# Shaping a helical minibinder against a plant ubiquitin-like protein

The target is a ubiquitin-like domain-containing protein from flowering plants (Mesangiospermae): MKVFVKTLKGARFEIEVKPEDKVSDVKKIIETVQGADVYPAGQQMLIYQGKVLVDGSTLEENKVDDNSFIVVMLSKSKSPSGEGSTTSAAQATKVIFNNAAILMLI

The starting binder has 83 residues: DSLEIAREILLRIAIRIFRSQIRIIENAAKNASSSEIDKIIEAVEKLLQTIATFRLKHGFEDEELQSLIRRAIDIYFKLEDSR

The two are predicted to dock like this:
């Protein structure tokens, strides 16, 4: 079956997969397509309809269908950049700082 | 058991924080100037990473977490398309 992959950097591509393929297998395919220096399989998170797909599960178990969209992102978070200069940027800055506090909860 | 109670409390606290942060980002996106869009995109990406990592690390299967992740993704790509 065909699955569309969308990265947070705007790249879009499709991959051929089987319903019995594991999420970890899909991550390796994405790593091959994008490059291990850009999307190393061990740092990928795959998101389908708001679900974060677990490595040991199959696409079928997660109900991934033909022509589905999967979003790929890296699990590493960047430190906040400097402060913004406007009201909307100030609100975004608050979100970035609050996320740092939440990461301490793990 | 007491471990499951602690996990549920953690989940409810996290959901409230994530929901508040999503609302802040939604408001910021609505009012953003073109010079601010990159900063808001960065904030959405960071929030999305935090929520997804939290769900994966703790193994929560919660419909509200799933909805918050979908909202963050929708905001991200709307801003990306508008930059």
């Amino acid at each position: 079956m065909k699955v569309f992959v969308k990265t947070l950097k705007g790249a879009r591509f499709e991959i051929e997969v089987k319903p019995e393929d594991k999420v970890s297998d899909v991550k390796k395919i994405i790593e091959t397509v994008q490059g291990a220096d850009v999307y190393p399989a061990g740092q990928q998170m795959l998101i389908y309809q708001g679900k974060v797909l677990v490595d040991g599960s199959t696409l079928e178990e997660n109900k991934v269908d033909d022509n589905s969209f999967i979003v790929v992102m890296l699990s590493k978070s960047k430190s906040p950049s400097g402060e913004g200069s406007t009201t909307s940027a100030a609100q975004a800055t608050k979100v970035i700082f609050n996320n740092a506090a939440i990461l301490m909860l793990i | 058991d007491s471990l499951e109670i602690a996990r549920e409390i953690l989940l409810r606290i996290a959901i409230r924080i994530f929901r508040s942060q999503i609302r802040i980002i939604e408001n910021a996106a609505k009012n953003a100037s073109s010079s601010e869009i990159d900063k808001i995109i960065e904030a959405v990406e960071k929030l999305l990473q935090t929520i997804a990592t939290f769900r994966l690390k703790h193994g929560f299967e919660d419909e509200e977490l799933q909805s918050l992740i979908r909202r963050a993704i929708d905001i991200y790509f709307k801003l990306e398309d508008s930059r």

The site has two parts. The binder's second and third helices lie against the target's sheet, around Met45, Ile47, Val71 and Met73, and against the loops carrying Leu8 and Gly50. Its first and second helices meet a helix near the target's C-terminus.

All structures and outcomes here are computed rather than measured, with each replacement's effect inferred from how a modelled interface is rated. Each variant is made from the running best and compared with it.

## The sheet and its loops

Q: Binder Ala52, in the second helix, rests against target Met45. Is Ala52→Phe predicted to strengthen or weaken the complex?

A: It weakens it greatly, and the model finds no reliable placement for the binder. There is probably too little room for a ring over Met45.

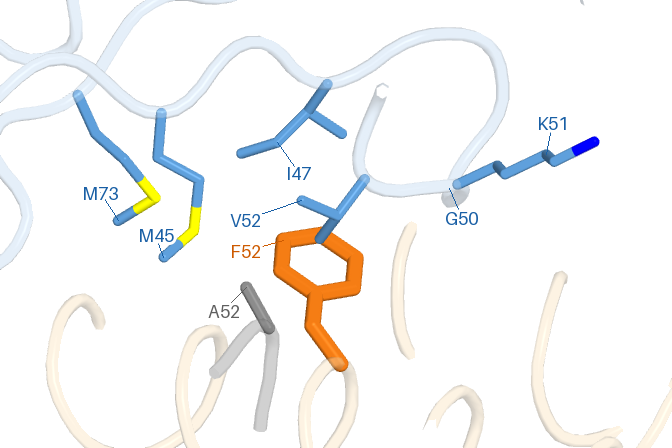
Ala52→Phe near target Met45, Ile47 and Val52, with the old side chain gray, the new one orange and target residues blue. The close-ups each come from a single predicted structure, whose polar contacts are dashed; only those that persist from model to model count as bonds in the text.

Q: Binder Phe77, in the third helix, lies on target Lys6 and Leu8. Judge the Phe77→Tyr variant: does predicted binding drop?

A: No, it holds about steady, and the starting design stays. Tyrosine keeps Lys6, leaves Leu8 and hydrogen-bonds to the backbone of target Thr7, apparently an even trade.

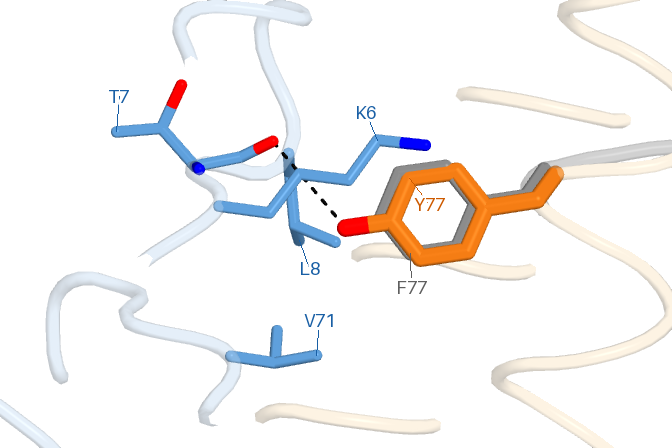
Phe77→Tyr beside target Lys6, Thr7 and Leu8.

Q: Binder Leu56 touches target Val52, and binder Ile73 covers target Ile47 and Val71. Would Leu56→Arg with Ile73→Leu be a gain or a loss for predicted binding?

A: A large loss, leaving no dependable model of the complex. A charge on a nonpolar patch or a different branching over the sheet could be responsible, and the pair cannot be separated.

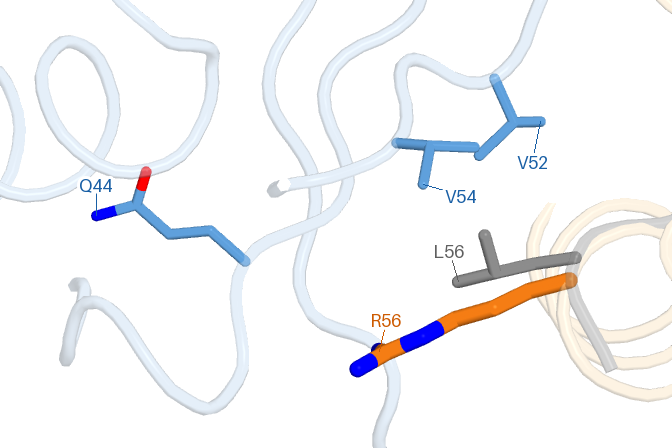
Leu56→Arg near target Gln44, Val52 and Val54, with the variant laid onto the earlier pose.

## The target's helix and the Gly50 loop

Q: Binder Leu47, in the second helix, only grazes target Asn99. Could you tell me whether Leu47→Tyr loses or gains predicted affinity?

A: It gains affinity and becomes the running best. The tyrosine itself just brushes target Ile96, but binder Lys39, Glu42 and Lys46 pick up target Thr93, Pro80 and Ala100 respectively, while binder Leu48 leaves target Leu8. The benefit seems indirect, perhaps a better seating of the target's helix.

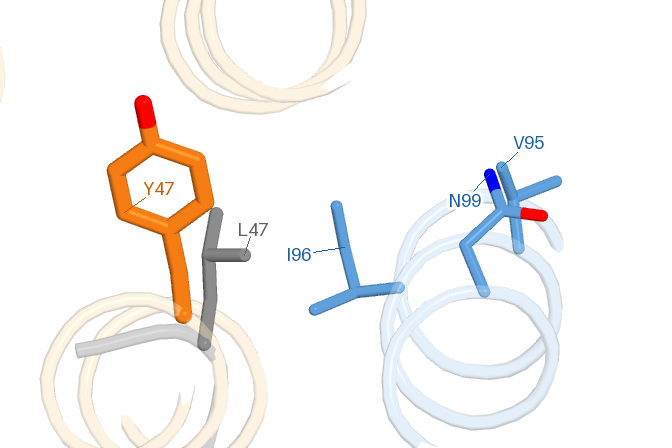
Leu47→Tyr near target Val95, Ile96 and Asn99.

Q: Binder Ala43 sits against target Thr93 and Ile96, and binder Arg70 touches target Gln49 and bonds to its backbone. Do Ala43→Glu and Arg70→Gln strengthen or weaken the modelled complex?

A: They do neither, so they are not kept. Glu43 finds no lasting partner, while Gln70 stays on target Gln49 and bonds to the Gly50 backbone instead. Glutamine can plausibly stand in for arginine as a hydrogen-bond donor.

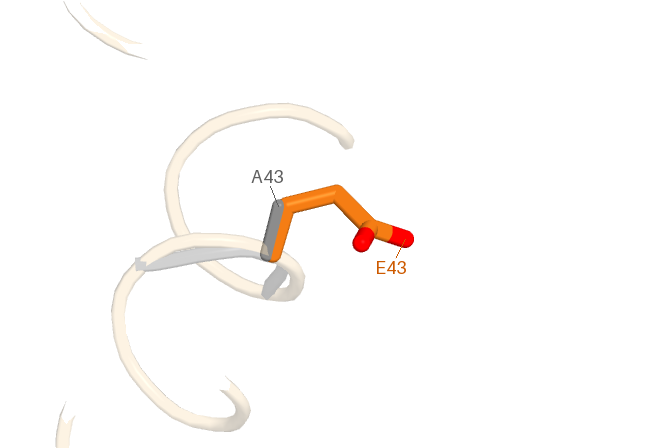
Ala43→Glu, with the old binder laid onto the new pose and no target residue close enough to be drawn.

Q: Binder Ile24, in the first helix, meets target Ala92. Judge Ile24→Phe: does predicted binding drop?

A: Yes, it drops. The ring contacts target Leu103 instead, and binder Glu36 and Glu42 lose their packing on target Ala89, Pro80 and Phe97. The larger side chain may unsettle how the helices meet.

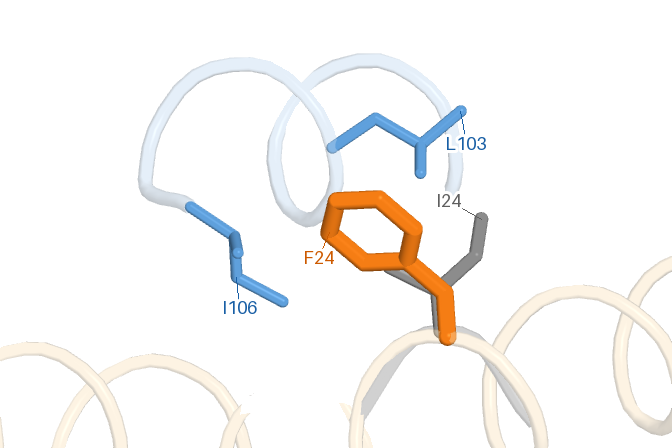
Ile24→Phe near target Leu103 and Ile106, with the old binder laid onto the new pose.

Q: Binder Glu45 touches target Leu8 and forms a salt bridge with Lys9, while binder Ile69 lies on target Ile47 and Gly50. Would Glu45→Asp with Ile69→Phe be a predicted gain or loss?

A: A heavy loss, with the binder's position left uncertain. Aspartate may be too short to reach its partners, or phenylalanine may crowd the sheet, or both.

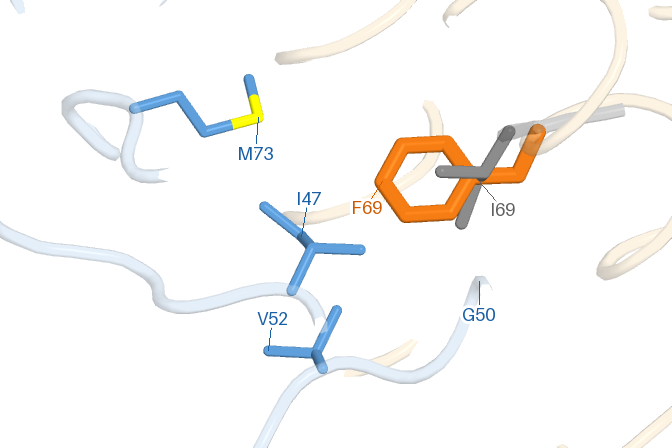
Ile69→Phe near target Ile47, Gly50 and Met73.

Q: Binder Gln21 touches target Ile96, and binder Gln66, in the third helix, touches target Gly50 and Lys51. Does Gln21→Glu with Gln66→Asp lose or gain predicted affinity relative to the running best?

A: It gains affinity, and both replacements join Tyr47 in the new running best. Glu21 keeps Ile96 and adds packing and a hydrogen bond with target Asn99. Asp66 stays on Gly50 and forms a salt bridge with Lys51, and binder Arg55 bonds to the Gly50 backbone. Each acid has a suitable partner, but their shares of the gain are unknown.

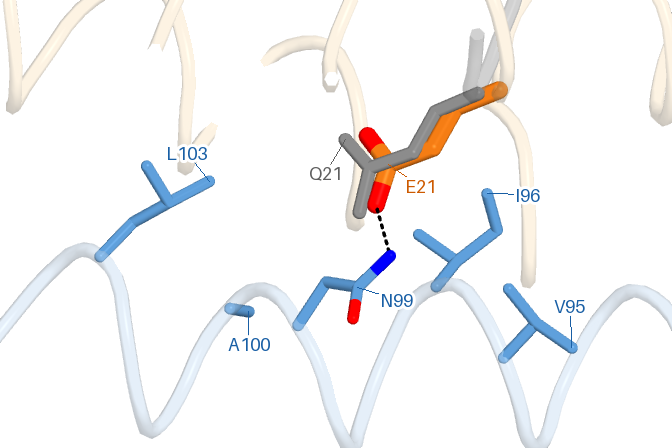
Gln21→Glu near target Ile96, Asn99 and Ala100.

Q: Binder Ile24 still rests on target Ala92. Is Ile24→Arg expected to strengthen or weaken the complex?

A: It weakens it. Arginine makes only glancing contact with target Val95, and binder Glu21 and Lys39 lose some of their hold. Together with the phenylalanine result, this suggests that a compact nonpolar side chain suits the spot.

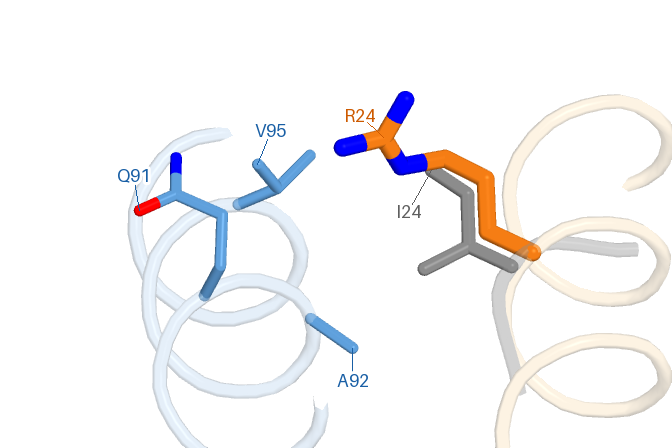
Ile24→Arg near target Gln91, Ala92 and Val95.

## Along the binder's second helix

Q: Binder Lys39 hydrogen-bonds to target Ser81 and lies along Ala89, Ala90 and Thr93, while binder Leu56 covers target Met45 and Val52. Judge Lys39→Leu with Leu56→Trp: does predicted binding drop?

A: Yes, steeply. Leu39 keeps the alanines but cannot make lysine's bonds to Ser81, and Trp56 finds no stable contact. Binder Arg55 also ends up near the like charge of target Lys51. Either the lost polar anchor or the bulky ring could account for the fall.

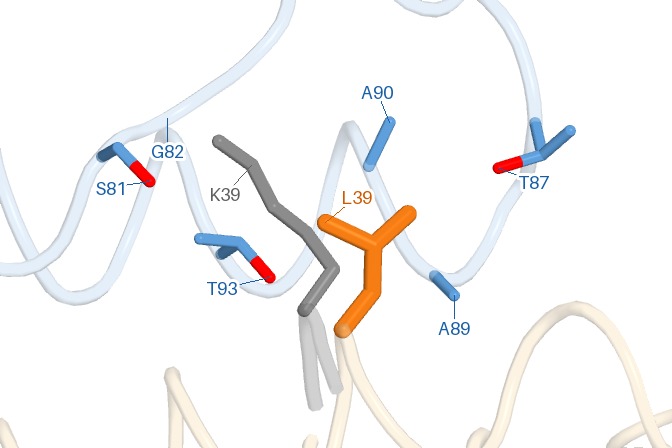
Lys39→Leu near target Ser81, Ala89, Ala90 and Thr93.

Q: Binder Ala52 remains against target Met45. Would Ala52→Asp be a gain or a loss for modelled binding?

A: A large loss, and no convincing complex emerges. Burying a charge against methionine is likely to be costly. Since phenylalanine also does badly, the position seems to need something both small and nonpolar.

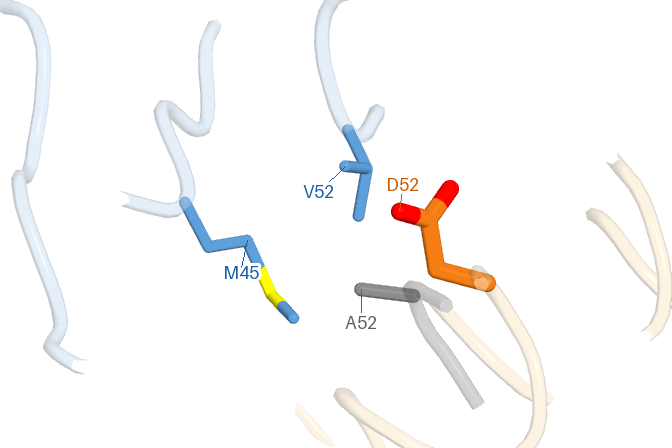
Ala52→Asp near target Met45 and Val52.

Q: Binder Ala43 touches target Thr93, and binder Thr50 touches target Ala100 and Leu103. Can you tell me whether Ala43→Val with Thr50→Pro loses or gains predicted affinity?

A: It loses a great deal. The binder shifts, neither new residue holds a contact, and binder Ile17, Phe18 and Glu21 lose packing on the target's helix. Proline in mid-helix is the natural suspect because it breaks backbone hydrogen bonding, though valine may contribute.

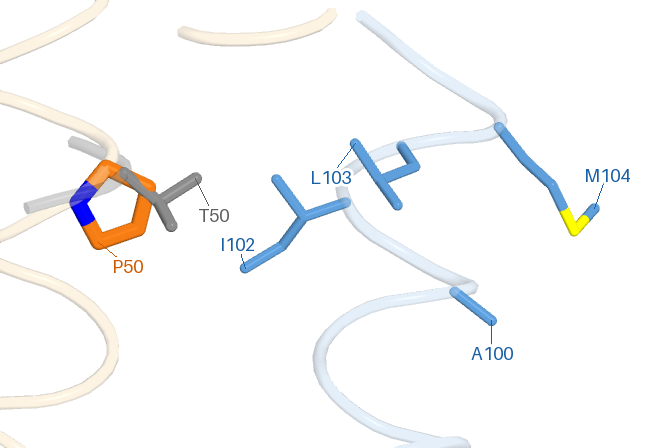
Thr50→Pro near target Ala100, Leu103 and Met104.

## The Leu8 loop and the target's tail

Q: Binder Leu10 touches the target's last residue, Ile106, and binder Phe77 lies over target Lys6, Thr7 and Leu8. Do Leu10→Phe and Phe77→Tyr strengthen or weaken the predicted complex?

A: They weaken it, and the binder moves. Phe10 has no settled contact, while Tyr77 touches target Lys6 and Val71 and bonds to the Thr7 backbone. Tyrosine alone is neutral in the starting design, which points toward Phe10 without proving it.

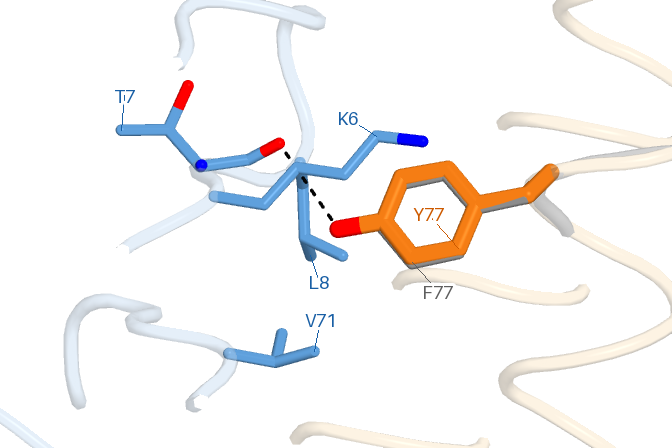
Phe77→Tyr near target Lys6, Thr7 and Val71, with the old binder laid onto the new pose.

Q: Binder Arg70 and Tyr76 lie against target Gln49 and Leu8 respectively, each bonding to its partner's backbone. Judge Arg70→Ser with Tyr76→Phe: does predicted binding drop?

A: No, it is about level, and the running best stands. Ser70 only skims target Gln49 and Gly50, and Phe76 stays on Leu8 without the hydrogen bond. Those bonds appear dispensable, although a new salt bridge between binder Asp81 and target Arg12 may compensate.

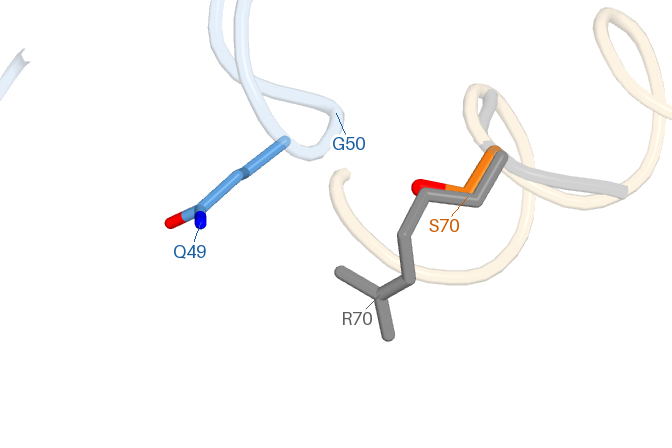
Arg70→Ser beside target Gln49 and Gly50.

Q: Binder Ala43 rests on target Thr93, and binder Glu45 on target Leu8. Would Ala43→Glu with Glu45→Gln be a predicted gain or loss?

A: A loss. Glu43 hydrogen-bonds to Thr93 and Gln45 to the Leu8 backbone, but binder Glu36 and Lys39 give up contacts with the target's helix. The new bonds may not repay the disturbed packing. Glu43 is tolerated in an earlier pair, but that does not isolate Gln45 as the cause.

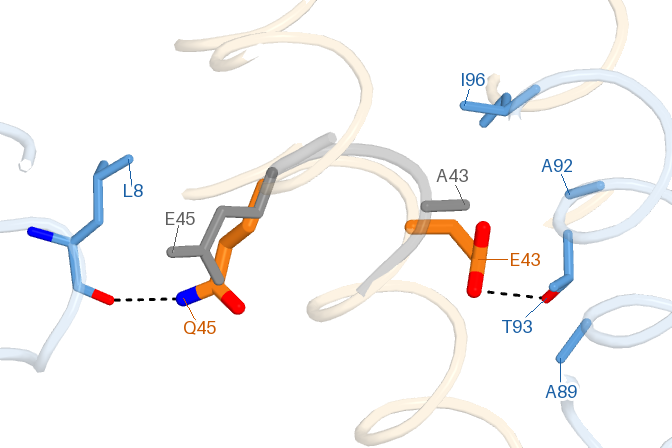
Ala43→Glu and Glu45→Gln near target Leu8, Ala92, Thr93 and Ile96.

Q: Binder Phe54, in the second helix, just reaches target Leu103 and Met104. Could you say whether Phe54→Leu loses or gains predicted affinity?

A: Neither, and it is not carried forward. Leucine sits more closely on both residues, but binder Lys57 loses its bond to the Met104 backbone and binder Arg55 leaves target Val52. The changes seem to cancel.

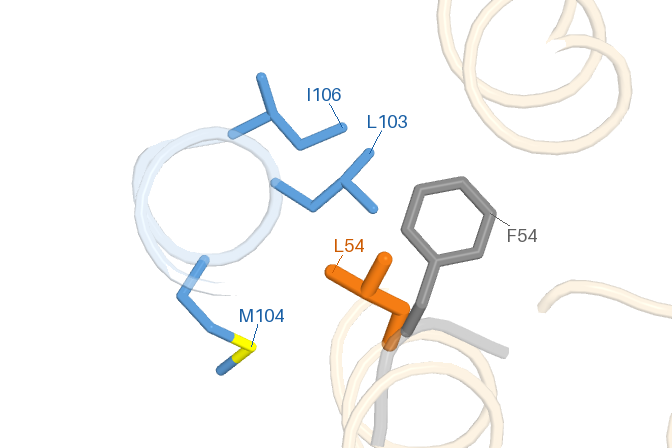
Phe54→Leu near target Leu103, Met104 and Ile106.

## The edges of the sheet

Q: Binder Leu56 covers target Met45 and Val52. Is Leu56→Pro predicted to strengthen or weaken the complex?

A: It weakens it. Proline loses Met45 and scarcely reaches Val52, and binder Lys39 slips from target Ser81, Ala89 and Ala90. Less nonpolar cover and a strained helix are both plausible reasons.

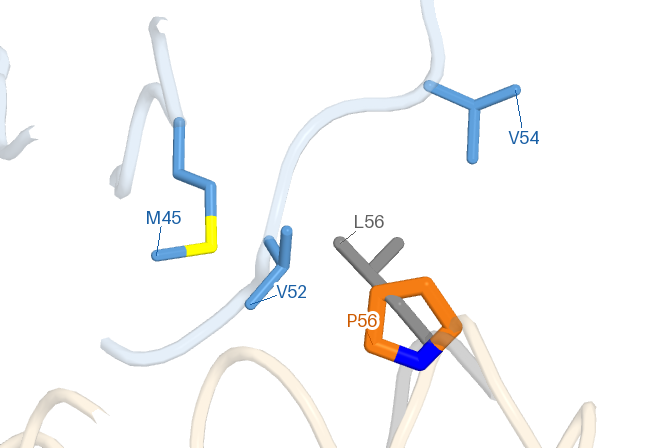
Leu56→Pro near target Met45, Val52 and Val54.

Q: Binder Phe77 spans target Lys6, Thr7 and Leu8. Judge Phe77→Asn: does predicted binding drop?

A: Yes, sharply. Asparagine hydrogen-bonds to Lys6 but loses the ring's packing. A small polar group apparently cannot replace a broad surface lying over this strand and loop.

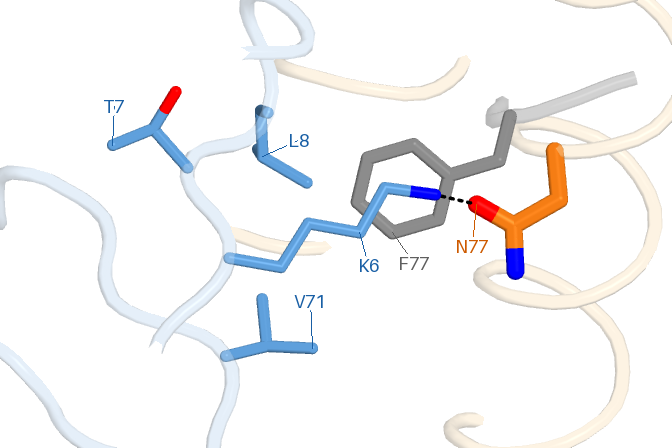
Phe77→Asn beside target Lys6, Thr7 and Leu8.

Q: With binder Phe77 on the same target residues, would Phe77→Lys be a gain or a loss for predicted binding?

A: A large loss, with no trustworthy arrangement of the two chains. Lysine removes the ring and would bring a positive charge close to target Lys6. Of the replacements tried here, only tyrosine is tolerated, which suggests that the aromatic surface matters.

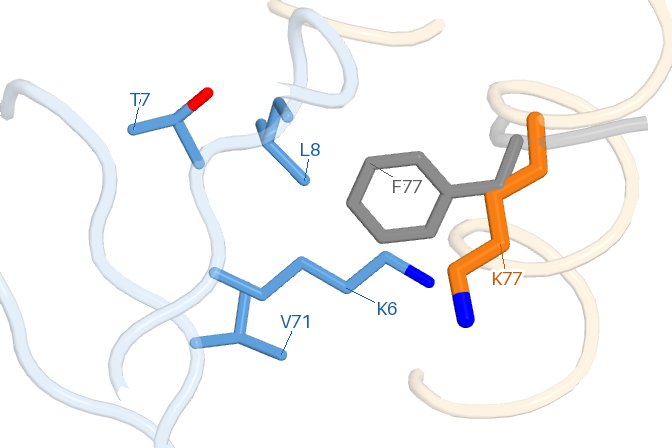
Phe77→Lys beside target Lys6, Thr7 and Leu8.

## What this target wants from a binder

The best design overall carries Gln21→Glu, Leu47→Tyr and Gln66→Asp. It is predicted to bind far better than the start, with a confidently modelled interface: DSLEIAREILLRIAIRIFRSEIRIIENAAKNASSSEIDKIIEAVEKYLQTIATFRLKHGFEDEELDSLIRRAIDIYFKLEDSR

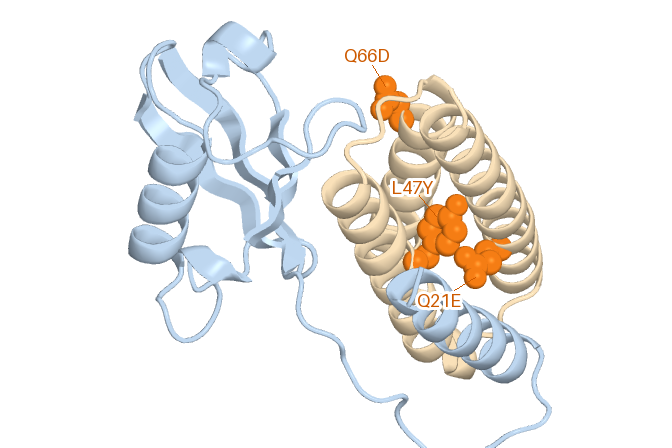
The final complex, with the target pale blue, the binder pale orange and the side chains that differ from the start as orange spheres.

On the sheet, the predictions favor closely fitted nonpolar side chains: a small alanine at binder position 52 against target Met45, leucine at 56 over target Met45 and Val52, and an aromatic ring at 77 beside target Lys6 and Leu8. Binder Ile69 and Ile73, on target Ile47, also look worth keeping, though each is changed only as part of a pair.

Along the target's helix, they favor a compact isoleucine at binder position 24 and tyrosine at 47, which seems to help indirectly. Among polar contacts, they favor binder Glu21 facing target Asn99 together with binder Asp66 facing target Lys51. Binder Lys39, which bonds to target Ser81, and Glu45, beside target Leu8, are best retained on the evidence of paired replacements. Binder positions 54, 70 and 76 appear more forgiving.

The predictions argue against bulk or charge at binder positions 24 and 52, proline in the second helix, and a nonaromatic polar residue at 77. A new hydrogen bond does not look like a good bargain when it costs well-fitted packing.